The binder covers a largely helical face of YvbH, an uncharacterized protein from Bacillus subtilis. This surface mixes nonpolar and aromatic side chains with polar and charged ones, and extends onto neighboring loops. A 91-residue minibinder lays two helices along it.

Target sequence: MFKKIAADALGLSDIGKIIEPQDYDKTDADDYVMHEDNEKIYFLIKTKADEYCFTNLALIHVDGERATSSKRTLKRYPYSQYKISDVFLETAGKVDLDVEIKFKLGGEQFDIDVHKDQIEKLKDLYKALLRIAETTYENDILINQAEQSLDKAVTILHHTRPEHVNIETQYKELTEFGFTWLTSVRSQYHIKDFGDVFEKYINN

Starting binder sequence: SQEEIRRIKQAIAGLKVVIQNLEAIKGFTQRHLRENQAIAAAGGIGAERAKEFVVNLKKIIEQGEELISLARKVLPIYQARLRRAEAEAAS

The two are predicted to dock like this:
């Protein structure tokens, strides 16, 4: 039976601390990792109220209410459904105690403060998120172009109504091969697991 | 009729765009194939996943070549219709 690490025991505030791998199983977020799906934690930021758990499959956000409530809201953002964008790393000024990583998942904005002495580890997360964002952006363009190209081909053949029997046979073949091809393109390029990216850039 | 000529011209132009896009997707997937073949051969991080991607990318390229072949068989049929329609309008 694992004892959870309380924010008080870590000296936490609104400024977060990057949790080391040996302590992952002591966080609230670990209970929501889908181990059955080979989900693995690669980076975890814990503040007084929140946990931000980056797995190979998703961001798991354990969202705490402030001050006097023990209530937690579990939010799961699979990278395949909530696209990472607008990744920024803001460094500390002379008197600041923190650095900040900012990014969007779909339309949801995340602004996470971390103690400035952990900036080098936070740069690793920044690089991983930037690479995921680039990959998903480029892949979505490819999938969309594949979908639109097939739709256009089918529309041309359907609406122009050539009279020759070869067109009818070729229309059926194009539709059948087009579906199979598009399924293969989606399967290859709709990436759900970014473990290799995290392993490349996250130094533990 | 001139309306028929316009519709055939639009279909030809559209089909050429489709073929161009399919060829572009093929080129992109061939580059990814070469990149993943290199990762698989080098070993290390991501090599096993790259081997799976190589199998999938080869399949995508083969399927895409069949689509391009089918589209290219259709294009001359529309071009021949256009020539006939233009010849009839000129006589």
């Amino acid at each position: 039976m694992f004892k959870k690490i309380a924010a008080d025991a870590l000296g936490l505030s609104d400024i977060g601390k990057i949790i080391e791998p040996q302590d992952y199983d002591k966080t609230d977020a670990d209970d929501y990792v889908m181990h059955e799906d080979n989900e693995k934690i690669y980076f975890l930021i814990k503040t007084k109220a929140d946990e931000y758990c980056f797995t190979n499959l998703a961001l798991i956000h354990v969202d705490g209410e402030r001050a006097t409530s023990s209530k937690r809201t579990l939010k799961r953002y699979p990278y395949s459904q909530y696209k990472i964008s607008d990744v920024f790393l803001e460094t500390a000024g002379k008197v600041d105690l923190d650095v900040e990583i900012k990014f969007k998942l779909g339309g949801e904005q995340f602004d996470i403060d971390v103690h400035k002495d952990q900036i080098e580890k936070l740069k690793d997360l920044y690089k991983a998120l930037l690479r995921i964002a680039e990959t998903t952006y480029e892949n979505d363009i490819l999938i969309n172009q594949a979908e639109q190209s097939l739709d256009k081909a089918v529309t041309i053949l359907h609406h122009t109504r050539p009279e020759h029997v070869n067109i009818e046979t070729q229309y059926k073949e194009l539709t059948e091969f087009g579906f199979t091809w598009l399924t293969s393109v989606r399967s290859q390029y709709h990436i759900k697991d970014f473990g290799d990216v995290f392993e490349k850039y996250i130094n533990n | 009729s001139q309306e028929e000529i316009r519709r055939i011209k639009q279909a030809i132009a559209g089909l050429k765009v489709v073929i161009q896009n399919l060829e572009a997707i093929k080129g992109f997937t061939q580059r990814h194939l070469r990149e993943n073949q290199a990762i698989a051969a080098a070993g290390g991080i991501g090599a096993e996943r790259a081997k799976e991607f190589v199998v999938n990318l080869k399949k995508i390229i083969e399927q895409g070549e069949e689509l391009i072949s089918l589209a290219r068989k259709v294009l001359p049929i529309y071009q021949a219709r256009l020539r006939r329609a233009e010849a009839e309008a000129a006589s």

All structures and binding effects here are computed rather than measured, so they may be mistaken. Each candidate makes one or more swaps in the reference, the best binder so far, and is compared with it.

What's the binding verdict on V17E? Favorable: stronger binding is predicted. In the binder's first helix, Val17 only grazes the target's Lys152, whereas glutamate forms a salt bridge with it. A longer, negatively charged side chain probably suits this positive neighbor better than a short nonpolar one. This candidate becomes the reference.

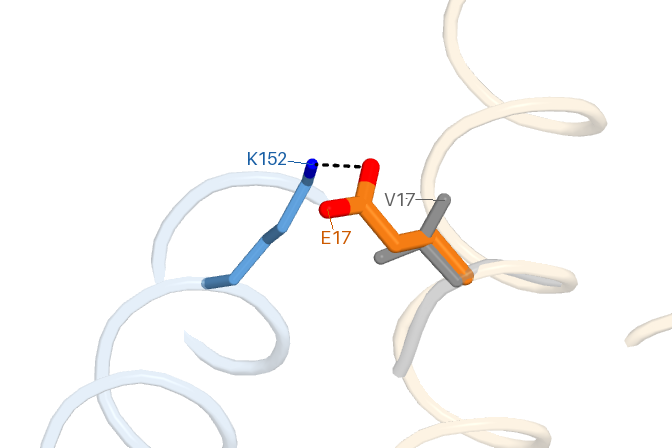
V17E beside target Lys152, with the old side chain in gray, the new one in orange and the target residue in blue. Each close-up shows one of several predicted models, with close polar atoms joined by dashes; only those that persist from model to model count as bonds in the text.

Is binding lost or gained with V18W and L57N together? Lost: predicted binding declines sharply. In the reference, binder Val18 rests against target Lys152 and Ala153, while Leu57, in the binder's second helix, meets target Gln188 and Tyr189. The candidate cannot be placed reliably on the target, so its new contacts are unknown. Tryptophan may be too bulky, or asparagine too polar, but neither swap can be singled out. Both are dropped.

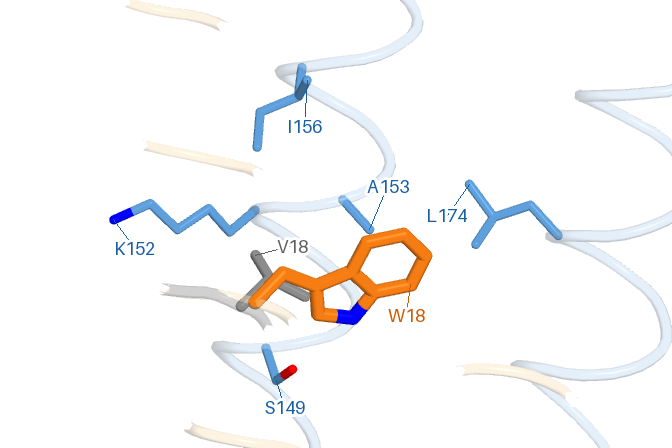
V18W with target Ser149, Lys152, Ala153, Ile156 and Leu174.

Should I prioritize L67I when choosing which binders to make? Yes; predicted binding rises greatly. Leu67, in the binder's second helix, lies against target Gly178 and Trp181, while isoleucine meets Phe177 and Trp181. Isoleucine is the same size but branches closer to the backbone, which may fit these aromatic rings better. The binder's first helix also gains packing on target Leu142, Ile156 and Pro162, so the benefit may be spread out. The reference now carries V17E and L67I.

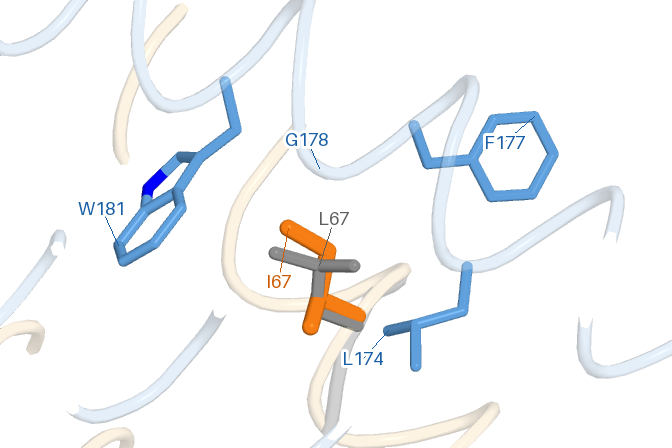
L67I with target Leu174, Phe177, Gly178 and Trp181.

Give me a call on F53N with I67L: keep, cut, or indifferent? Cut; modelled binding worsens. In the binder's second helix, Phe53 leans on target Gln188, and asparagine replaces that packing with a hydrogen bond. Leucine at binder position 67 retains target Phe177 and Trp181 and adds Gly178, so the local contacts show no obvious defect. Farther away, packing on target Pro162 and Glu199 disappears. This pair alone cannot show which swap is responsible, and the reference stays.

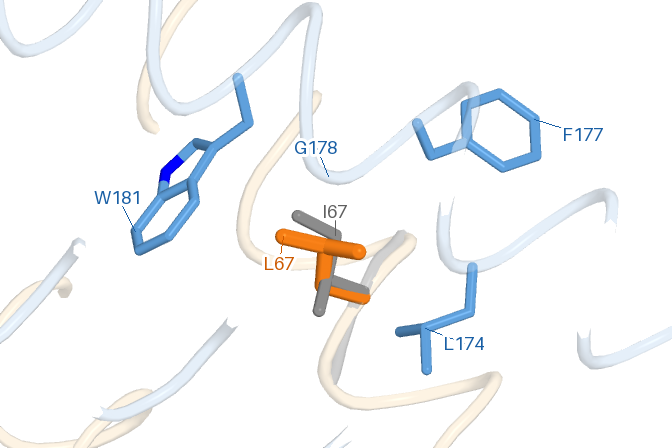
I67L with target Leu174, Phe177, Gly178 and Trp181.

Is the binder better or worse than the reference after F53N alone? Neither; it is predicted to bind about the same. Packing on target Gln188 again gives way to a hydrogen bond, plausibly an even trade, since glutamine offers both a carbon stem and a polar amide. This points to I67L as the likely cause of the previous candidate's decline. The reference keeps its Phe53.

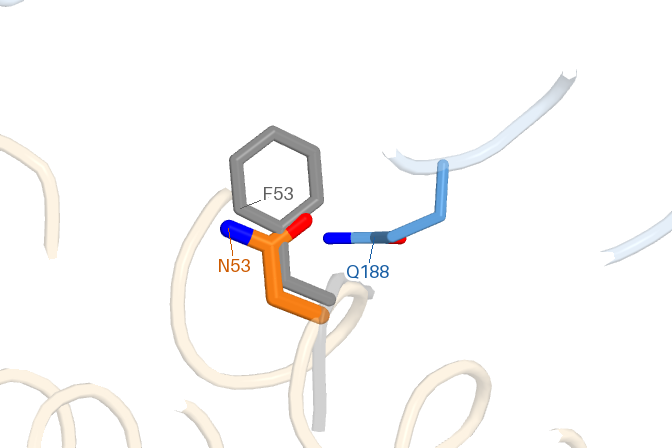
F53N beside target Gln188.

What's the binding verdict on Y78V? Unfavorable: much weaker binding is expected. Tyr78, late in the binder's second helix, nestles among target Ile156, Leu157, Pro162 and Ile167 and hydrogen-bonds to the backbone of Ile156. Valine reaches only target Thr160. It seems too short to fill this nonpolar patch, and it has no hydroxyl for the hydrogen bond. The tyrosine stays.

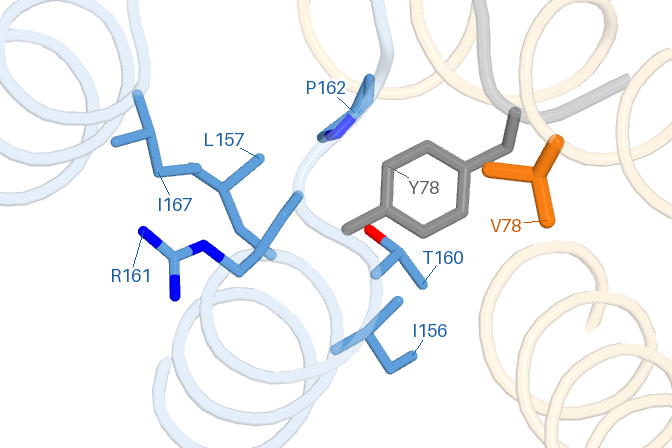
Y78V with target Ile156, Leu157, Thr160, Arg161, Pro162 and Ile167.

Is binding lost or gained with G46H? Lost: computed binding falls steeply. Gly46 sits in the loop between the binder's helices, and both it and histidine merely brush target Asp196. Nearby, however, binder Ile45 loses its packing on target Glu199, and binder Arg49 loses its hydrogen bond to the backbone of target Asp193. Glycine allows backbone angles that other residues resist, so histidine may reshape the loop and displace its neighbors. The swap is dropped.

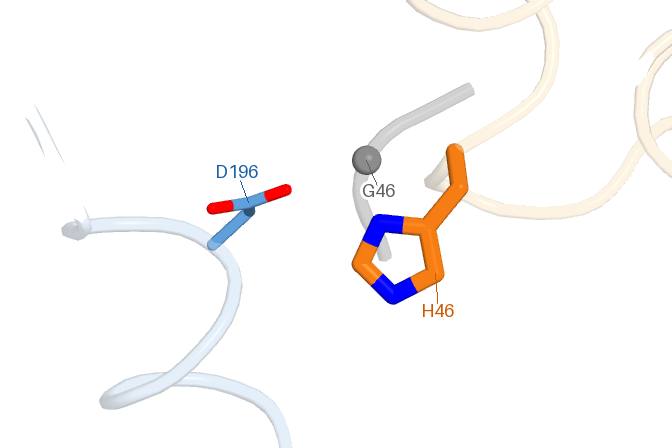
G46H beside target Asp196.

Should I prioritize I67L with A71L? Yes, mildly; predicted binding rises slightly. In the binder's second helix, Ala71 has no consistent target contact, but leucine there reaches target Ala153. Binder Leu67 again adds target Gly178 to the Phe177 and Trp181 that isoleucine touches. Because I67L appeared costly earlier, extra nonpolar bulk at position 71 may be compensating, although A71L is not tested alone. This candidate becomes the reference, carrying Glu17, Leu71 and its original Leu67.

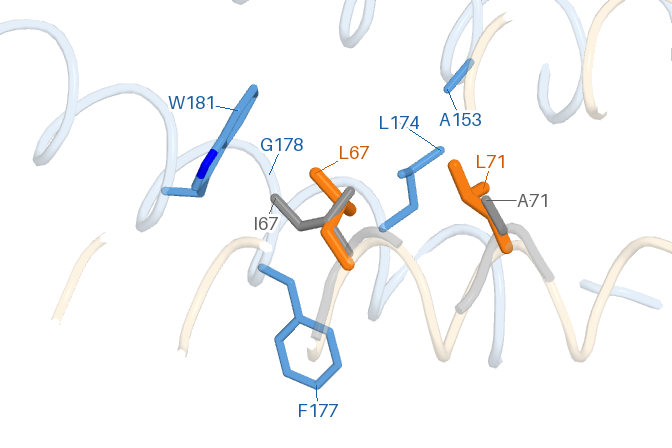
I67L and A71L with target Ala153, Leu174, Phe177, Gly178 and Trp181.

Give me a call on V18M: keep, cut, or indifferent? Cut; binding is predicted to worsen. Binder Val18 fits against target Ser149, Lys152 and Ala153. Methionine trades Ser149 for target Ile156, and binder Leu71 loses its contact with target Ala153. The longer side chain may crowd a spot that both binder helices share, which would also fit the result for the tryptophan-containing pair. Valine is retained.

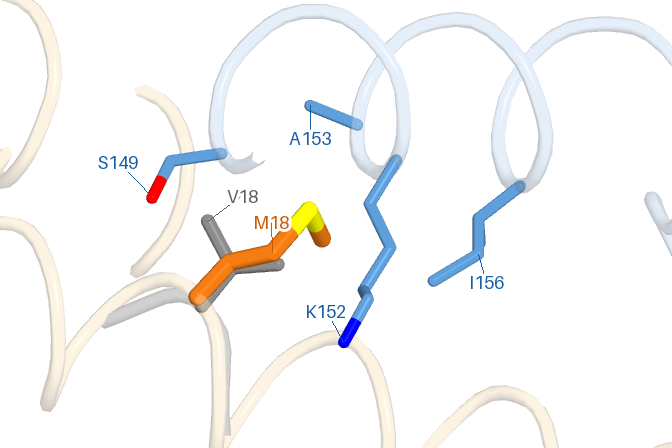
V18M with target Ser149, Lys152, Ala153 and Ile156.

Is the binder better or worse than the reference after R49L? Neither; modelled binding is about the same. Arg49, early in the binder's second helix, makes a salt bridge with target Asp196 and a hydrogen bond to the backbone of target Asp193. Leucine gives up both and simply rests against Asp196. Those polar bonds may bring little net benefit in competition with water, or new contacts with target Ser149 and Tyr189 may offset their loss. The reference is unchanged.

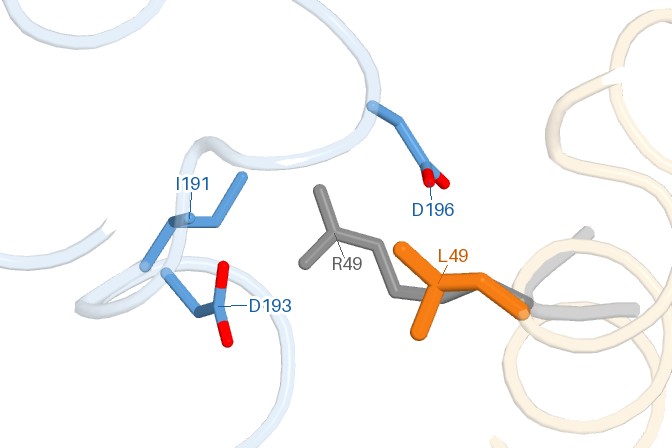
R49L with target Ile191, Asp193 and Asp196.

What's the binding verdict on E4R with R49K? Unfavorable: weaker binding is predicted. Glu4, in the binder's first helix, touches target Glu163 despite their like charges. Arginine removes that repulsion but finds no lasting partner. Binder Lys49 keeps the salt bridge to target Asp196 and loses the hydrogen bond to Asp193, while binder Tyr78 slips off target Pro162. Since leucine is tolerated at position 49, that missing hydrogen bond is an unconvincing explanation, and the cause remains unresolved. Neither swap is kept.

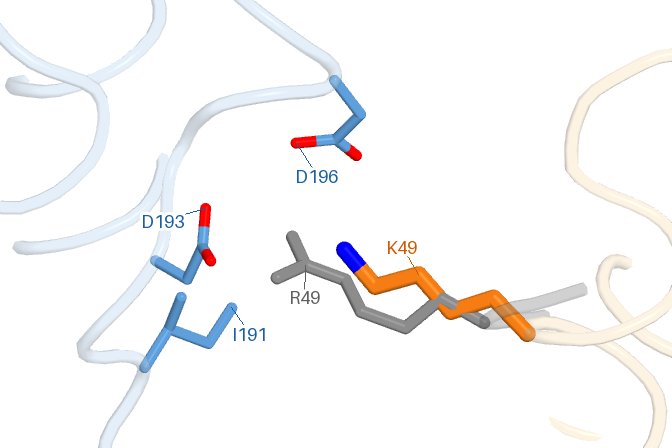
R49K with target Ile191, Asp193 and Asp196.

Is binding lost or gained with L71F? Neither; it is predicted to be preserved. Binder Leu71 contacts target Ala153, and phenylalanine keeps that contact while reaching target Leu174. There appears to be room for a ring, but leucine may already supply most of the useful nonpolar burial. The reference keeps its leucine.

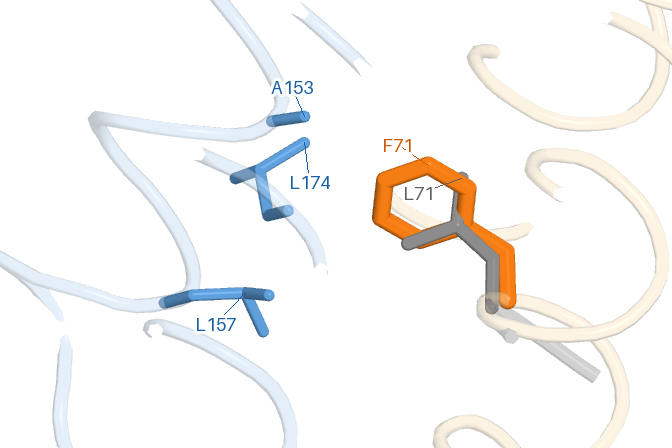
L71F with target Ala153, Leu157 and Leu174.

Should I prioritize Q63E? There is no particular reason to; expected binding is essentially unchanged. In the binder's second helix, glutamine and glutamate both lie against target Thr180 and Trp181 and hydrogen-bond to Ser184. Their similar shape and shared ability to accept a hydrogen bond probably matter more here than charge. The glutamine stays.

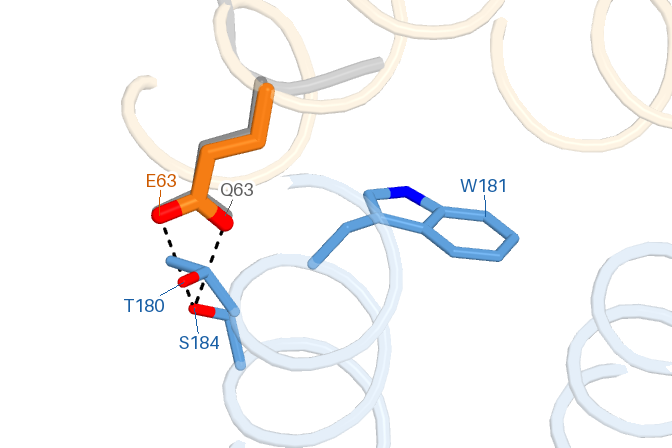
Q63E with target Thr180, Trp181 and Ser184.

Give me a call on G64M: keep, cut, or indifferent? Indifferent; computed binding is flat. Gly64, in the binder's second helix, scarcely reaches target Trp181, whereas methionine settles against it. Meanwhile, binder Ile25 loses contact with that ring, and binder Phe28 leaves target Leu142. The added side chain may just exchange one set of packing contacts for another, and it is not carried forward.

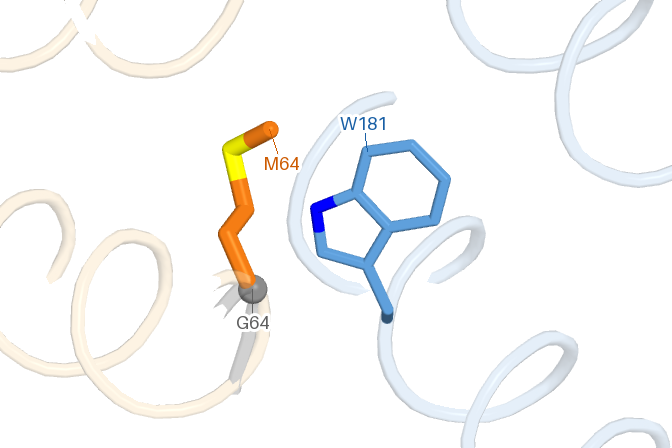
G64M beside target Trp181.

The best design overall carries V17E and A71L. It is predicted to bind far better than the start, and its interface is modelled with confidence.

Final binder sequence: SQEEIRRIKQAIAGLKEVIQNLEAIKGFTQRHLRENQAIAAAGGIGAERAKEFVVNLKKIIEQGEELISLLRKVLPIYQARLRRAEAEAAS

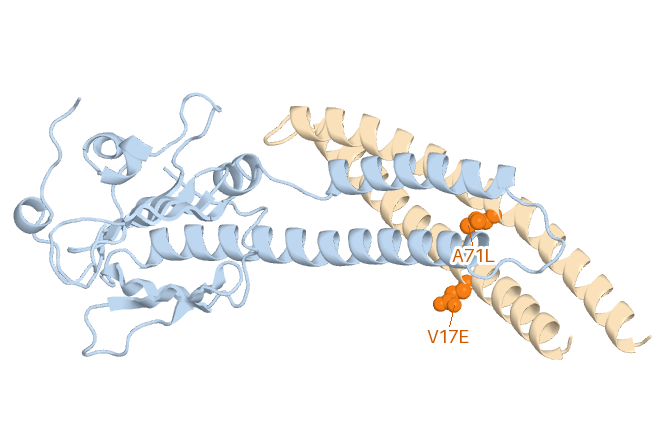
The final complex, with the target in pale blue, the binder in pale orange and the side chains changed by V17E and A71L as orange spheres.

Against this target, the predictions favor closely fitted nonpolar packing, supported by an acidic side chain at binder position 17 facing target Lys152. They prefer tyrosine at binder position 78 for the patch around target Ile156, Pro162 and Ile167, compact valine at binder position 18, and glycine at position 46 in the binder's loop. In the second helix, they favor either Ile67 with Ala71 or, slightly more, Leu67 with leucine or phenylalanine at 71, the latter arrangement covering target Ala153 as well as Phe177 and Trp181. Binder Leu22, Ile25, Leu57 and Ile60 supply further nonpolar packing in the model, though none is tested alone.

Binder positions 49, 53, 63 and 64 each accept a different side chain with little predicted effect, so an added contact is not automatically a gain. The predictions argue against enlarging the binder's Val18, shrinking its Tyr78 or putting a bulky residue in place of its Gly46, and against the pairs V18W with L57N and E4R with R49K.